# Antibody variants against a chemosensory protein

The target is a chemosensory protein with this sequence: MQTRYALVLCCVVAACVAQTQRPPVSDSALEDALQDKRFIQRQLKCALGEAPCDPIGKRLKTLAPLVLRGACPQCTPQETKQIQRTLSYVQRNFPQQWAKIVRQYAG

The starting antibody Fv, with heavy chain (HC) and light chain (LC) each numbered sequentially, is: VH: QVQLVQSGAEVKKPGASVKVSCKASGYNFLNSAIEWVRQAPRQGLEWMGEIITGSGDTRLNQKFKDRVTMTRDTSTSTVYMELSSLRSEDTAVYYCARDDFDDDEEYWGQGTLVTVSS VL: DIVMTQTPLSLSVTPGQPASISCRSSQSVVRLDGVSDLYWYLHKPGQPPQLLIYEASKRASGVPDRFSGSGSGTDFTLKISRVEAEDVGVYYCMQARFLPSTFGGGTKVEIK

Predicted complex (target, then binder):
């Protein structure tokens, strides 16, 4: 039950966790997860210290600096594409939060 | 104070178009969505769609997909909903509302009556 | 589209007595974080809808504690512990998990 989010929403940082037995995330599952905008905003607020973190948020917060620097040596080509899709989605749909995250974690 | 102020009532003939405005103030316009909901006389509420004010991307109820257009003007903090090919069943009060994805508050415009009659 | 079915269609309540409204969705409206994306609104004539409950059970800002929401997944309940004159109107549930967002048919609450 609680792991359903780790498969889909961890695609931003999946390879950085080094879980080599992880099942692939389909592109349709990623798009469905990205449409859950209230969930994504909650994770962004957690990363910015503006809301409490759930377990997914704590993991994403830890891995954000690596992902924003483009560090994913263990990513498959599909995973790399999915990470870029997720980052582009956040940048486009949450531009103010994106600017804050980049300032806080990449720089 | 968060405020959504809509344009005034309109009377239209079948086949015409109507464009309702919703001017936002009192918050960061670019960090939310504006959604549109209508209520026809003696009927329930019906969601029409939303616009992400930062990107301009829209998500529309397929019932209206070919007839509804939503746009925004970031310089005036205003969203617009345009409904074309009007029919008598489009007579309704049209509301805009701020969709604060992760907030315990919602703000609604005052409503705009659109009457479609021949 | 997800169908939201409300019961009853109307309630006539003596002031000070409780009221209970049921809402059922045609499929689960649970978000990826395990929270039901279910809302309750009160719509009074001449006013915009007023948010009462979000996330199935959380009261919106300024909503009295006599309003409570419960349920998860597909079955939801709004309770008013003591109905007051200002509570008269039509109550709607709404799901926002899937597009299009959809409302229930409404429950009219009146004072006897």
């Amino acid at each position: 039950m609680q792991t359903r989010y780790a498969l889909v929403l961890c695609c931003v940082v999946a390879a950085c966790v080094a879980q080599t037995q992880r099942p692939p995330v389909s592109d349709s599952a990623l798009e469905d997860a990205l449409q859950d905008k209230r969930f994504i905003q909650r994770q962004l607020k957690c990363a910015l210290g503006e809301a409490p973190c759930d377990p997914i948020g704590k993991r994403l917060k830890t891995l954000a600096p690596l992902v924003l620097r483009g560090a994913c040596p263990q990513c498959t080509p599909q995973e790399t594409k999915q990470i870029q899709r997720t980052l582009s989605y956040v940048q486009r749909n949450f531009p103010q939060q994106w600017a804050k995250i980049v300032r806080q974690y990449a720089g | 104070q968060v405020q959504l102020v809509q344009s005034g009532a309109e009377v239209k003939k079948p086949g015409a178009s109507v464009k309702v405005s919703c001017k936002a103030s009192g918050y960061n316009f670019l960090n939310s969505a504006i959604e549109w909901v209508r209520q026809a006389p003696r009927q329930g509420l019906e969601w029409m769609g939303e616009i992400i004010t930062g990107s301009g991307d829209t998500r529309l109820n397929q019932k209206f997909k070919d007839r509804v257009t939503m746009t925004r003007d970031t310089s005036t903090s205003t969203v617009y909903m345009e409904l074309s090919s009007l029919r008598s069943e489009d007579t309704a009060v049209y509301y805009c509302a701020r969709d604060d994805f992760d907030d315990d508050e919602e703000y609604w415009g005052q409503g705009t009556l659109v009457t479609v009659s021949s | 589209d997800i169908v939201m079915t409300q019961t009853p269609l109307s309630l006539s309540v003596t002031p000070g007595q409780p009221a209970s409204i049921s809402c059922r969705s045609s499929q689960s409206v649970v978000r990826l974080d395990g929270v039901s994306d279910l809302y309750w609104y009160l719509h009074k004539p001449g006013q915009p809808p007023q948010l009462l409950i979000y996330e199935a059970s959380k009261r919106a800002s300024g909503v009295p504690d006599r309003f409570s929401g419960s349920g998860s997944g597909t079955d939801f309940t709004l309770k008013i512990s003591r109905v007051e004159a200002e509570d008269v109107g039509v109550y709607y549930c709404m799901q926002a998990r899937f597009l299009p967002s959809t409302f229930g048919g409404g429950t009219k609450v009146e004072i006897k």

All structures and changes in binding described here are computed predictions, not measurements.

## Round 1: LC arginine 31 to tryptophan

Swapping LC arginine 31 to tryptophan, in CDR-L1, makes predicted binding weaker than that of the starting design. A long, positively charged side chain gives way to a bulky aromatic one. Neither version can be placed reliably on the target, so contacts cannot explain the difference. The starting design remains the running best.

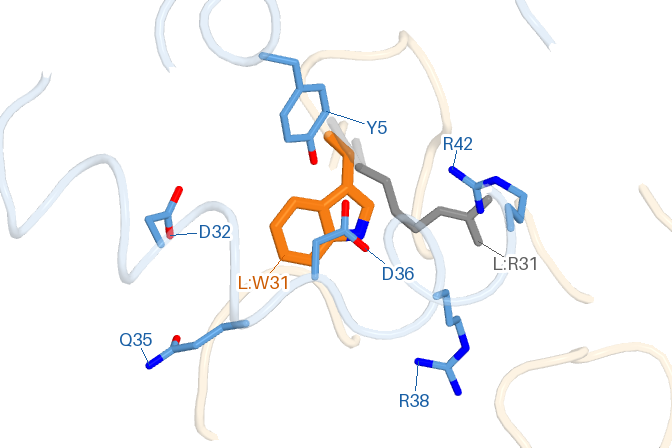
LC arginine 31 (gray) to tryptophan (orange), with target residues in blue, including Asp36, Arg38 and Arg42. In every panel, a dashed line is a polar contact in that particular model; the text counts only contacts that most of the models share.

## Round 2: LC arginine 31 to serine

Changing LC arginine 31 to serine gives a far higher predicted affinity. The antibody now takes up a well-defined position, in which the serine hydrogen-bonds to target Asp36 and Arg42.

A small hydroxyl group can both donate and accept hydrogen bonds, which suits a spot beside an acidic and a basic residue. Since arginine and tryptophan both fare poorly, a reasonable inference is that large side chains do not fit here. Arginine may also be repelled by target Arg42. This variant becomes the running best.

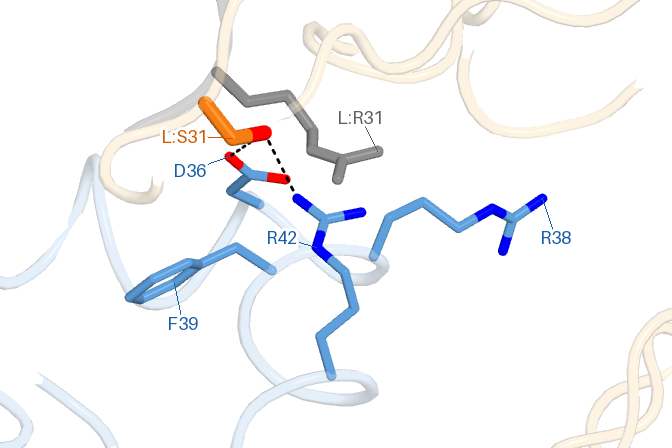
LC arginine 31 to serine, with target Asp36, Arg38, Phe39 and Arg42.

## Round 3: HC isoleucine 52 to phenylalanine

With the swap of HC isoleucine 52 to phenylalanine, in CDR-H2, the modelled interface improves. Isoleucine rests only against target Asn93, whereas the ring also reaches target Lys37 and Phe94. Nearby, HC Asn31 gains contact with target Phe94 and a hydrogen bond to the backbone of target Gln96, and HC Ser32 forms a backbone-to-backbone hydrogen bond with target Asn93.

HC Arg59 also moves away from the like charge of target Lys37, although HC Ser55 loses its hydrogen bond to the backbone of target Arg92 and LC Arg97 its packing against target Asp36. The broad ring probably covers this patch better than a branched side chain can. It joins LC Ser31 in the running best.

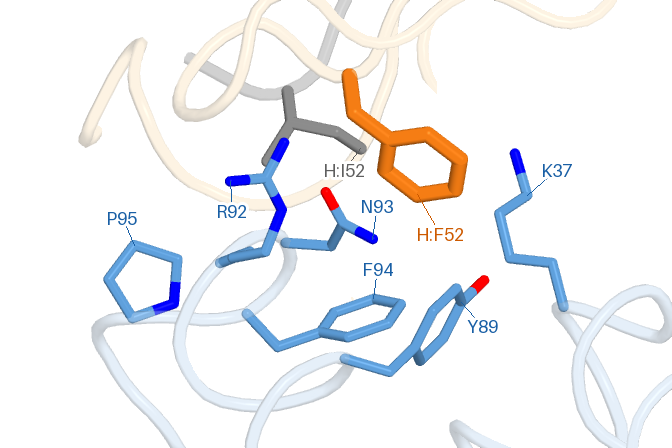
HC isoleucine 52 to phenylalanine, with target residues including Lys37, Asn93 and Phe94.

## Round 4: HC glycine 54 to alanine

Swapping HC glycine 54 to alanine, also in CDR-H2, leaves predicted affinity about the same. Glycine only grazes target Arg92. The added methyl group meets target Pro95, but HC Asn31 loses contact with target Phe94, so a small gain and a small loss may cancel. The running best keeps glycine.

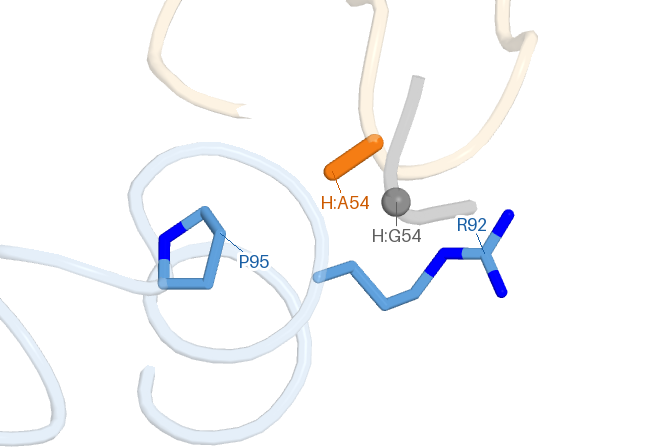
HC glycine 54 to alanine, with target Arg92 and Pro95.

## Round 5: LC aspartate 33 to arginine

After the swap of LC aspartate 33 to arginine, in CDR-L1, predicted binding is far weaker. Aspartate forms a salt bridge with target Arg42 and lies against target Phe39 and Asp54. Arginine instead touches target Tyr5, Arg38 and Phe39 and brings its positive charge close to target Arg42.

The antibody shifts on the target, and HC Asn31 and Ser32 lose hydrogen bonds while HC Phe101 and Asp102 find new contacts. Turning an attraction into a repulsion is the likely source of the damage. The swap is dropped.

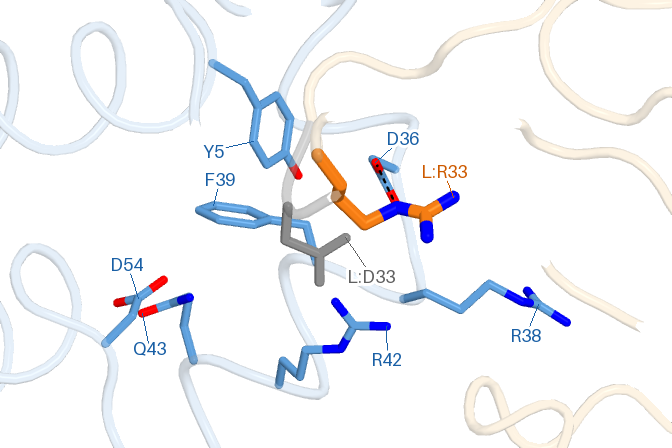
LC aspartate 33 to arginine, with target residues including Tyr5, Arg38, Phe39 and Arg42.

## Round 6: LC serine 101 to tyrosine

Changing LC serine 101 to tyrosine, in CDR-L3, has little effect on predicted binding. Serine makes no lasting contact, and even the much larger tyrosine only brushes target Lys37 and Arg38.

Elsewhere, HC Asp102 and Asp103 gain salt bridges with target Lys45 and Arg38, respectively. These may be offset as HC Asn31 and Ser32 loosen their hold around target Asn93 and Phe94, and HC Arg59 approaches target Lys37. The running best is unchanged.

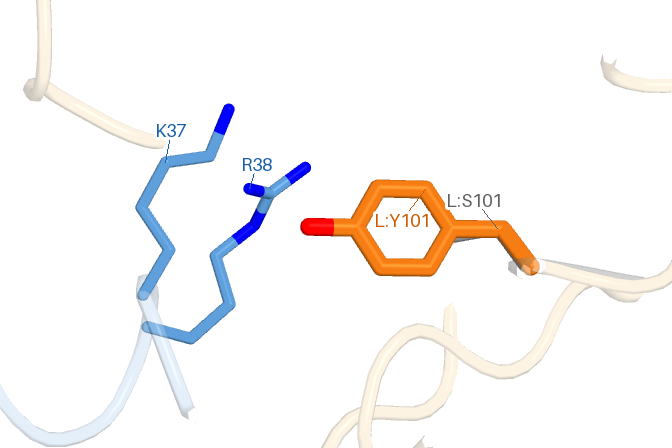
LC serine 101 to tyrosine, with the old binder laid onto the new pose beside target Lys37 and Arg38.

## Round 7: LC leucine 99 to threonine

The swap of LC leucine 99 to threonine, in CDR-L3, leaves the modelled interface about as good as before. Leucine sits against target Gln35, a contact the shorter, more polar threonine does not keep. LC Arg97 also loses its backbone hydrogen bond to that residue. New hydrogen bonds from HC Arg59 to target Tyr89 and the backbone of target Leu34 may compensate. Leucine stays.

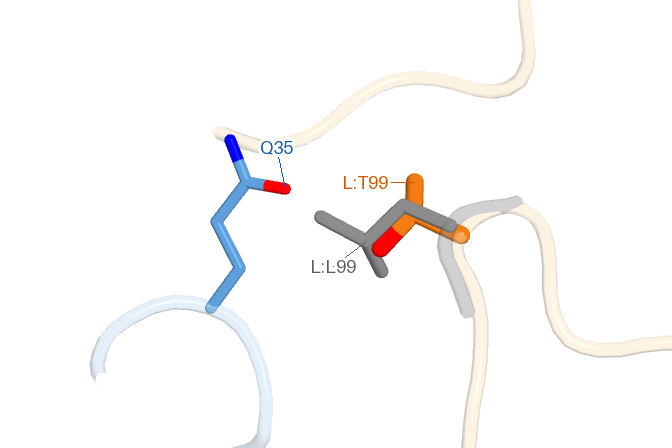
LC leucine 99 to threonine, with target Gln35.

## Round 8: HC phenylalanine 52 to methionine

Swapping HC phenylalanine 52 to methionine is expected to reduce affinity. Methionine still touches target Lys37 and Asn93 but misses target Phe94. HC Asn31 and Ser32 lose that aromatic partner too, and the backbone hydrogen bond between HC Ser32 and target Asn93 disappears.

Much of round 3 is thus undone. Neither isoleucine nor methionine matches phenylalanine, which suggests that the ring's shape and reach matter beyond simple hydrophobicity. The running best retains phenylalanine.

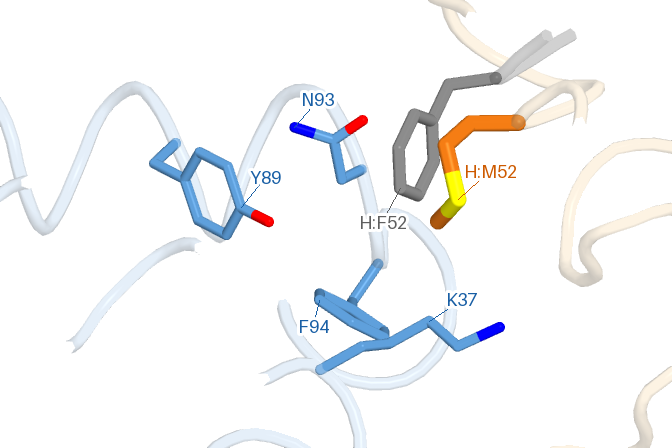
HC phenylalanine 52 to methionine, with target Lys37, Tyr89, Asn93 and Phe94.

## Round 9: LC phenylalanine 98 to tyrosine

On changing LC phenylalanine 98 to tyrosine, in CDR-L3, predicted affinity holds roughly steady. Either ring merely skims target Asp32 and Gln35, and the added hydroxyl finds no hydrogen-bond partner on the target. HC Glu106 loses its salt bridge with target Arg38 at no evident cost. The swap is not carried forward.

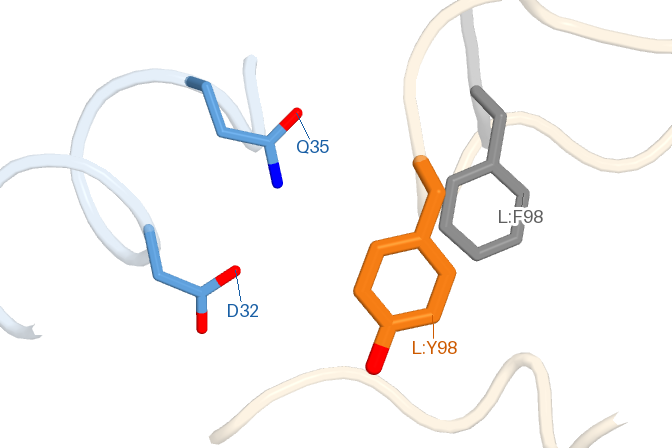
LC phenylalanine 98 to tyrosine, with target Asp32 and Gln35.

## Round 10: HC glutamate 35 to serine

Swapping HC glutamate 35 to serine, in CDR-H1, leaves predicted binding essentially unchanged. Glutamate forms salt bridges with target Lys37 and Arg38, while serine has no persistent partner. HC Asn31 and Ser32 also lose contacts around target Asn93 and Phe94.

These losses do not explain a neutral result. Possibly other acidic antibody residues satisfy the same target charges, making this glutamate dispensable. The running best keeps it nonetheless.

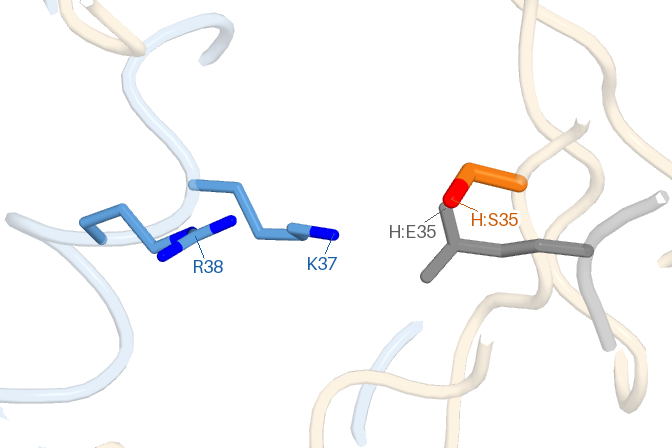
HC glutamate 35 to serine, with target Lys37 and Arg38.

## Round 11: HC serine 32 to asparagine

The change of HC serine 32 to asparagine, in CDR-H1, makes no clear difference to predicted affinity. Both residues lie against target Phe94 and share a backbone hydrogen bond with target Asn93, a bond that needs no particular side chain. The links from HC Glu106 to target Arg38 and from LC Arg97 to target Gln35 lapse without apparent penalty. Serine remains.

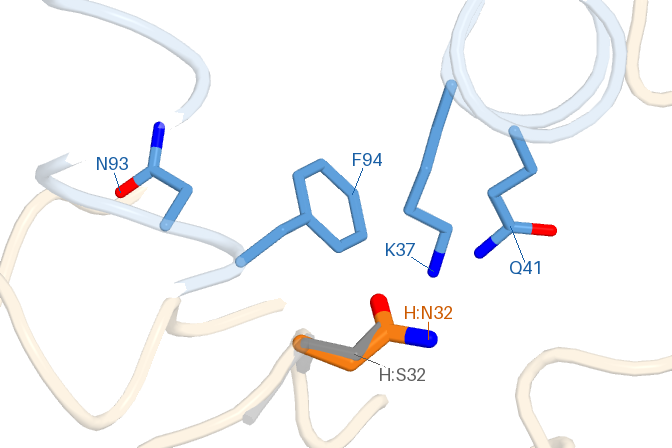
HC serine 32 to asparagine, with target Lys37, Gln41, Asn93 and Phe94.

## Round 12: LC leucine 32 to arginine

With the swap of LC leucine 32 to arginine, in CDR-L1, the modelled interface neither improves nor deteriorates appreciably. Arginine preserves leucine's contacts with target Ala33 and Phe39, and adds a salt bridge with target Asp32 and a hydrogen bond to the backbone of target Ala29.

Meanwhile, HC Asp103 and Glu106 lose their salt bridges with target Lys45 and Arg38, and LC Asp33 parts from target Asp54. The local gain seems to be paid for elsewhere, and the running best stands.

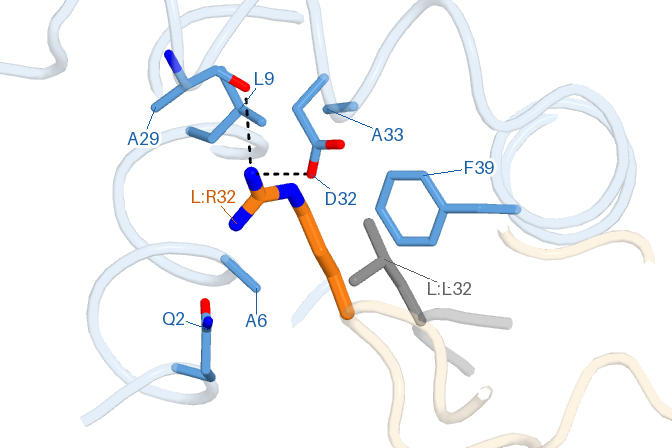
LC leucine 32 to arginine, with target residues including Ala29, Asp32, Ala33 and Phe39.

## Round 13: HC arginine 59 to phenylalanine

Changing HC arginine 59 to phenylalanine, in CDR-H2, lowers predicted affinity. Arginine lies along target Gln35 and hydrogen-bonds to its backbone. The phenylalanine ring cannot make that bond and has only a glancing contact with target Tyr89.

Other heavy-chain residues gain contacts with target Lys37 and Lys45, while HC Asn31 and Ser32 lose some around target Asn93 and Phe94. The same losses accompany neutral results in rounds 6 and 10, so the missing hold on target Gln35 is the likelier cause. Arginine is kept.

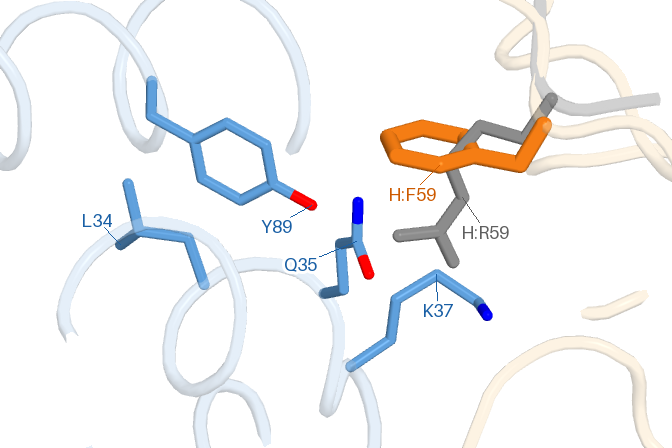
HC arginine 59 to phenylalanine, with target Leu34, Gln35, Lys37 and Tyr89.

## Round 14: LC aspartate 33 to tyrosine

After the swap of LC aspartate 33 to tyrosine, the modelled interface deteriorates sharply. Tyrosine presses against target Phe39 and Arg42 and hydrogen-bonds to the backbone of target Pro52, but the salt bridge is gone.

LC Ser31 and HC Asp99 lose their hydrogen bonds to target Asp36 and Gln41, HC Phe52 leaves target Phe94, and LC Lys58 comes near the like charge of target Arg42. Even an uncharged replacement appears costly here, so aspartate stays.

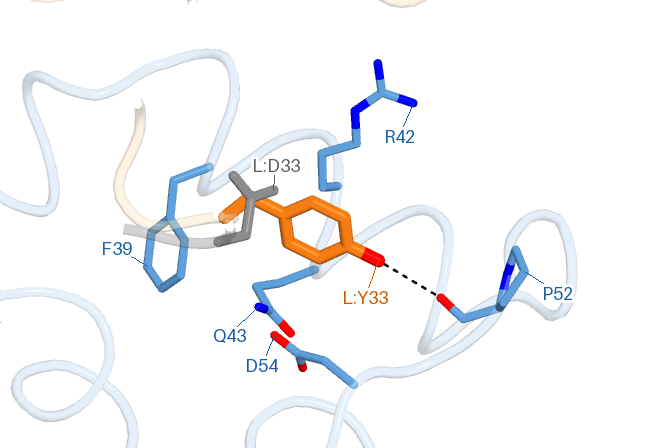
LC aspartate 33 to tyrosine, with target residues including Phe39, Arg42 and Pro52.

## Round 15: LC aspartate 33 to phenylalanine

Swapping LC aspartate 33 to phenylalanine is expected to reduce affinity greatly. The ring contacts target Phe39, Arg42, Gln43 and Asp54 but offers no countercharge. LC Ser31 again loses its bond to target Asp36, and the links from HC Asp103 to target Lys45 and from LC Arg97 to target Gln35 break.

Every replacement tried here removes the salt bridge with target Arg42, which points to charge pairing. All are also larger than aspartate, so crowding may contribute. The running best is unchanged.

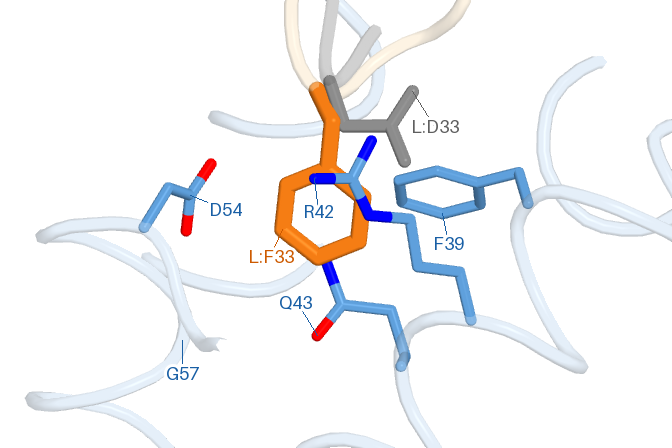
LC aspartate 33 to phenylalanine, with target residues including Phe39, Arg42, Gln43 and Asp54.

## What the target wants from a binder

The best design overall is that of round 3, which combines LC Ser31 with HC Phe52. Its interface is modelled with confidence, and its predicted binding is far stronger than that of the start.

Its sequence is: VH: QVQLVQSGAEVKKPGASVKVSCKASGYNFLNSAIEWVRQAPRQGLEWMGEIFTGSGDTRLNQKFKDRVTMTRDTSTSTVYMELSSLRSEDTAVYYCARDDFDDDEEYWGQGTLVTVSS VL: DIVMTQTPLSLSVTPGQPASISCRSSQSVVSLDGVSDLYWYLHKPGQPPQLLIYEASKRASGVPDRFSGSGSGTDFTLKISRVEAEDVGVYYCMQARFLPSTFGGGTKVEIK

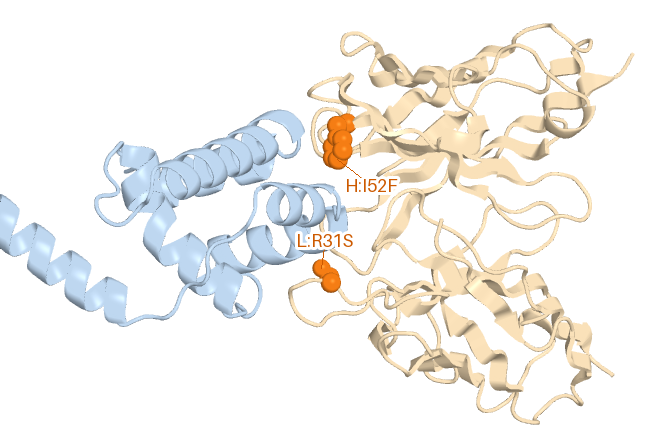
The whole final complex, with the target in pale blue, the binder in pale orange, and LC Ser31 and HC Phe52 as orange spheres.

Around target Asp36 and Arg42, the predictions favor a small hydrogen-bonding side chain at LC 31 and a compact acidic one at LC 33. These positions show the largest effects. The predictions also favor an aromatic ring at HC 52, spanning target Lys37, Asn93 and Phe94, and arginine over phenylalanine at HC 59, where it reaches the backbone of target Gln35.

In the modelled complex, acidic residues including HC Glu50, HC Asp99, HC Asp103, LC Asp37 and LC Glu55 face the target's basic helix from Lys37 to Lys45, and HC Phe101 contacts both that helix and target Phe94. These positions are not varied, so their individual worth is unknown. HC 32, 35 and 54 and LC 32, 98, 99 and 101 tolerate the swaps tried without benefiting from them.

The predictions disfavor bulky side chains at LC 31, aliphatic substitutes for the ring at HC 52 and, most of all, a positive or aromatic residue at LC 33, where new packing does not make up for the loss of aspartate.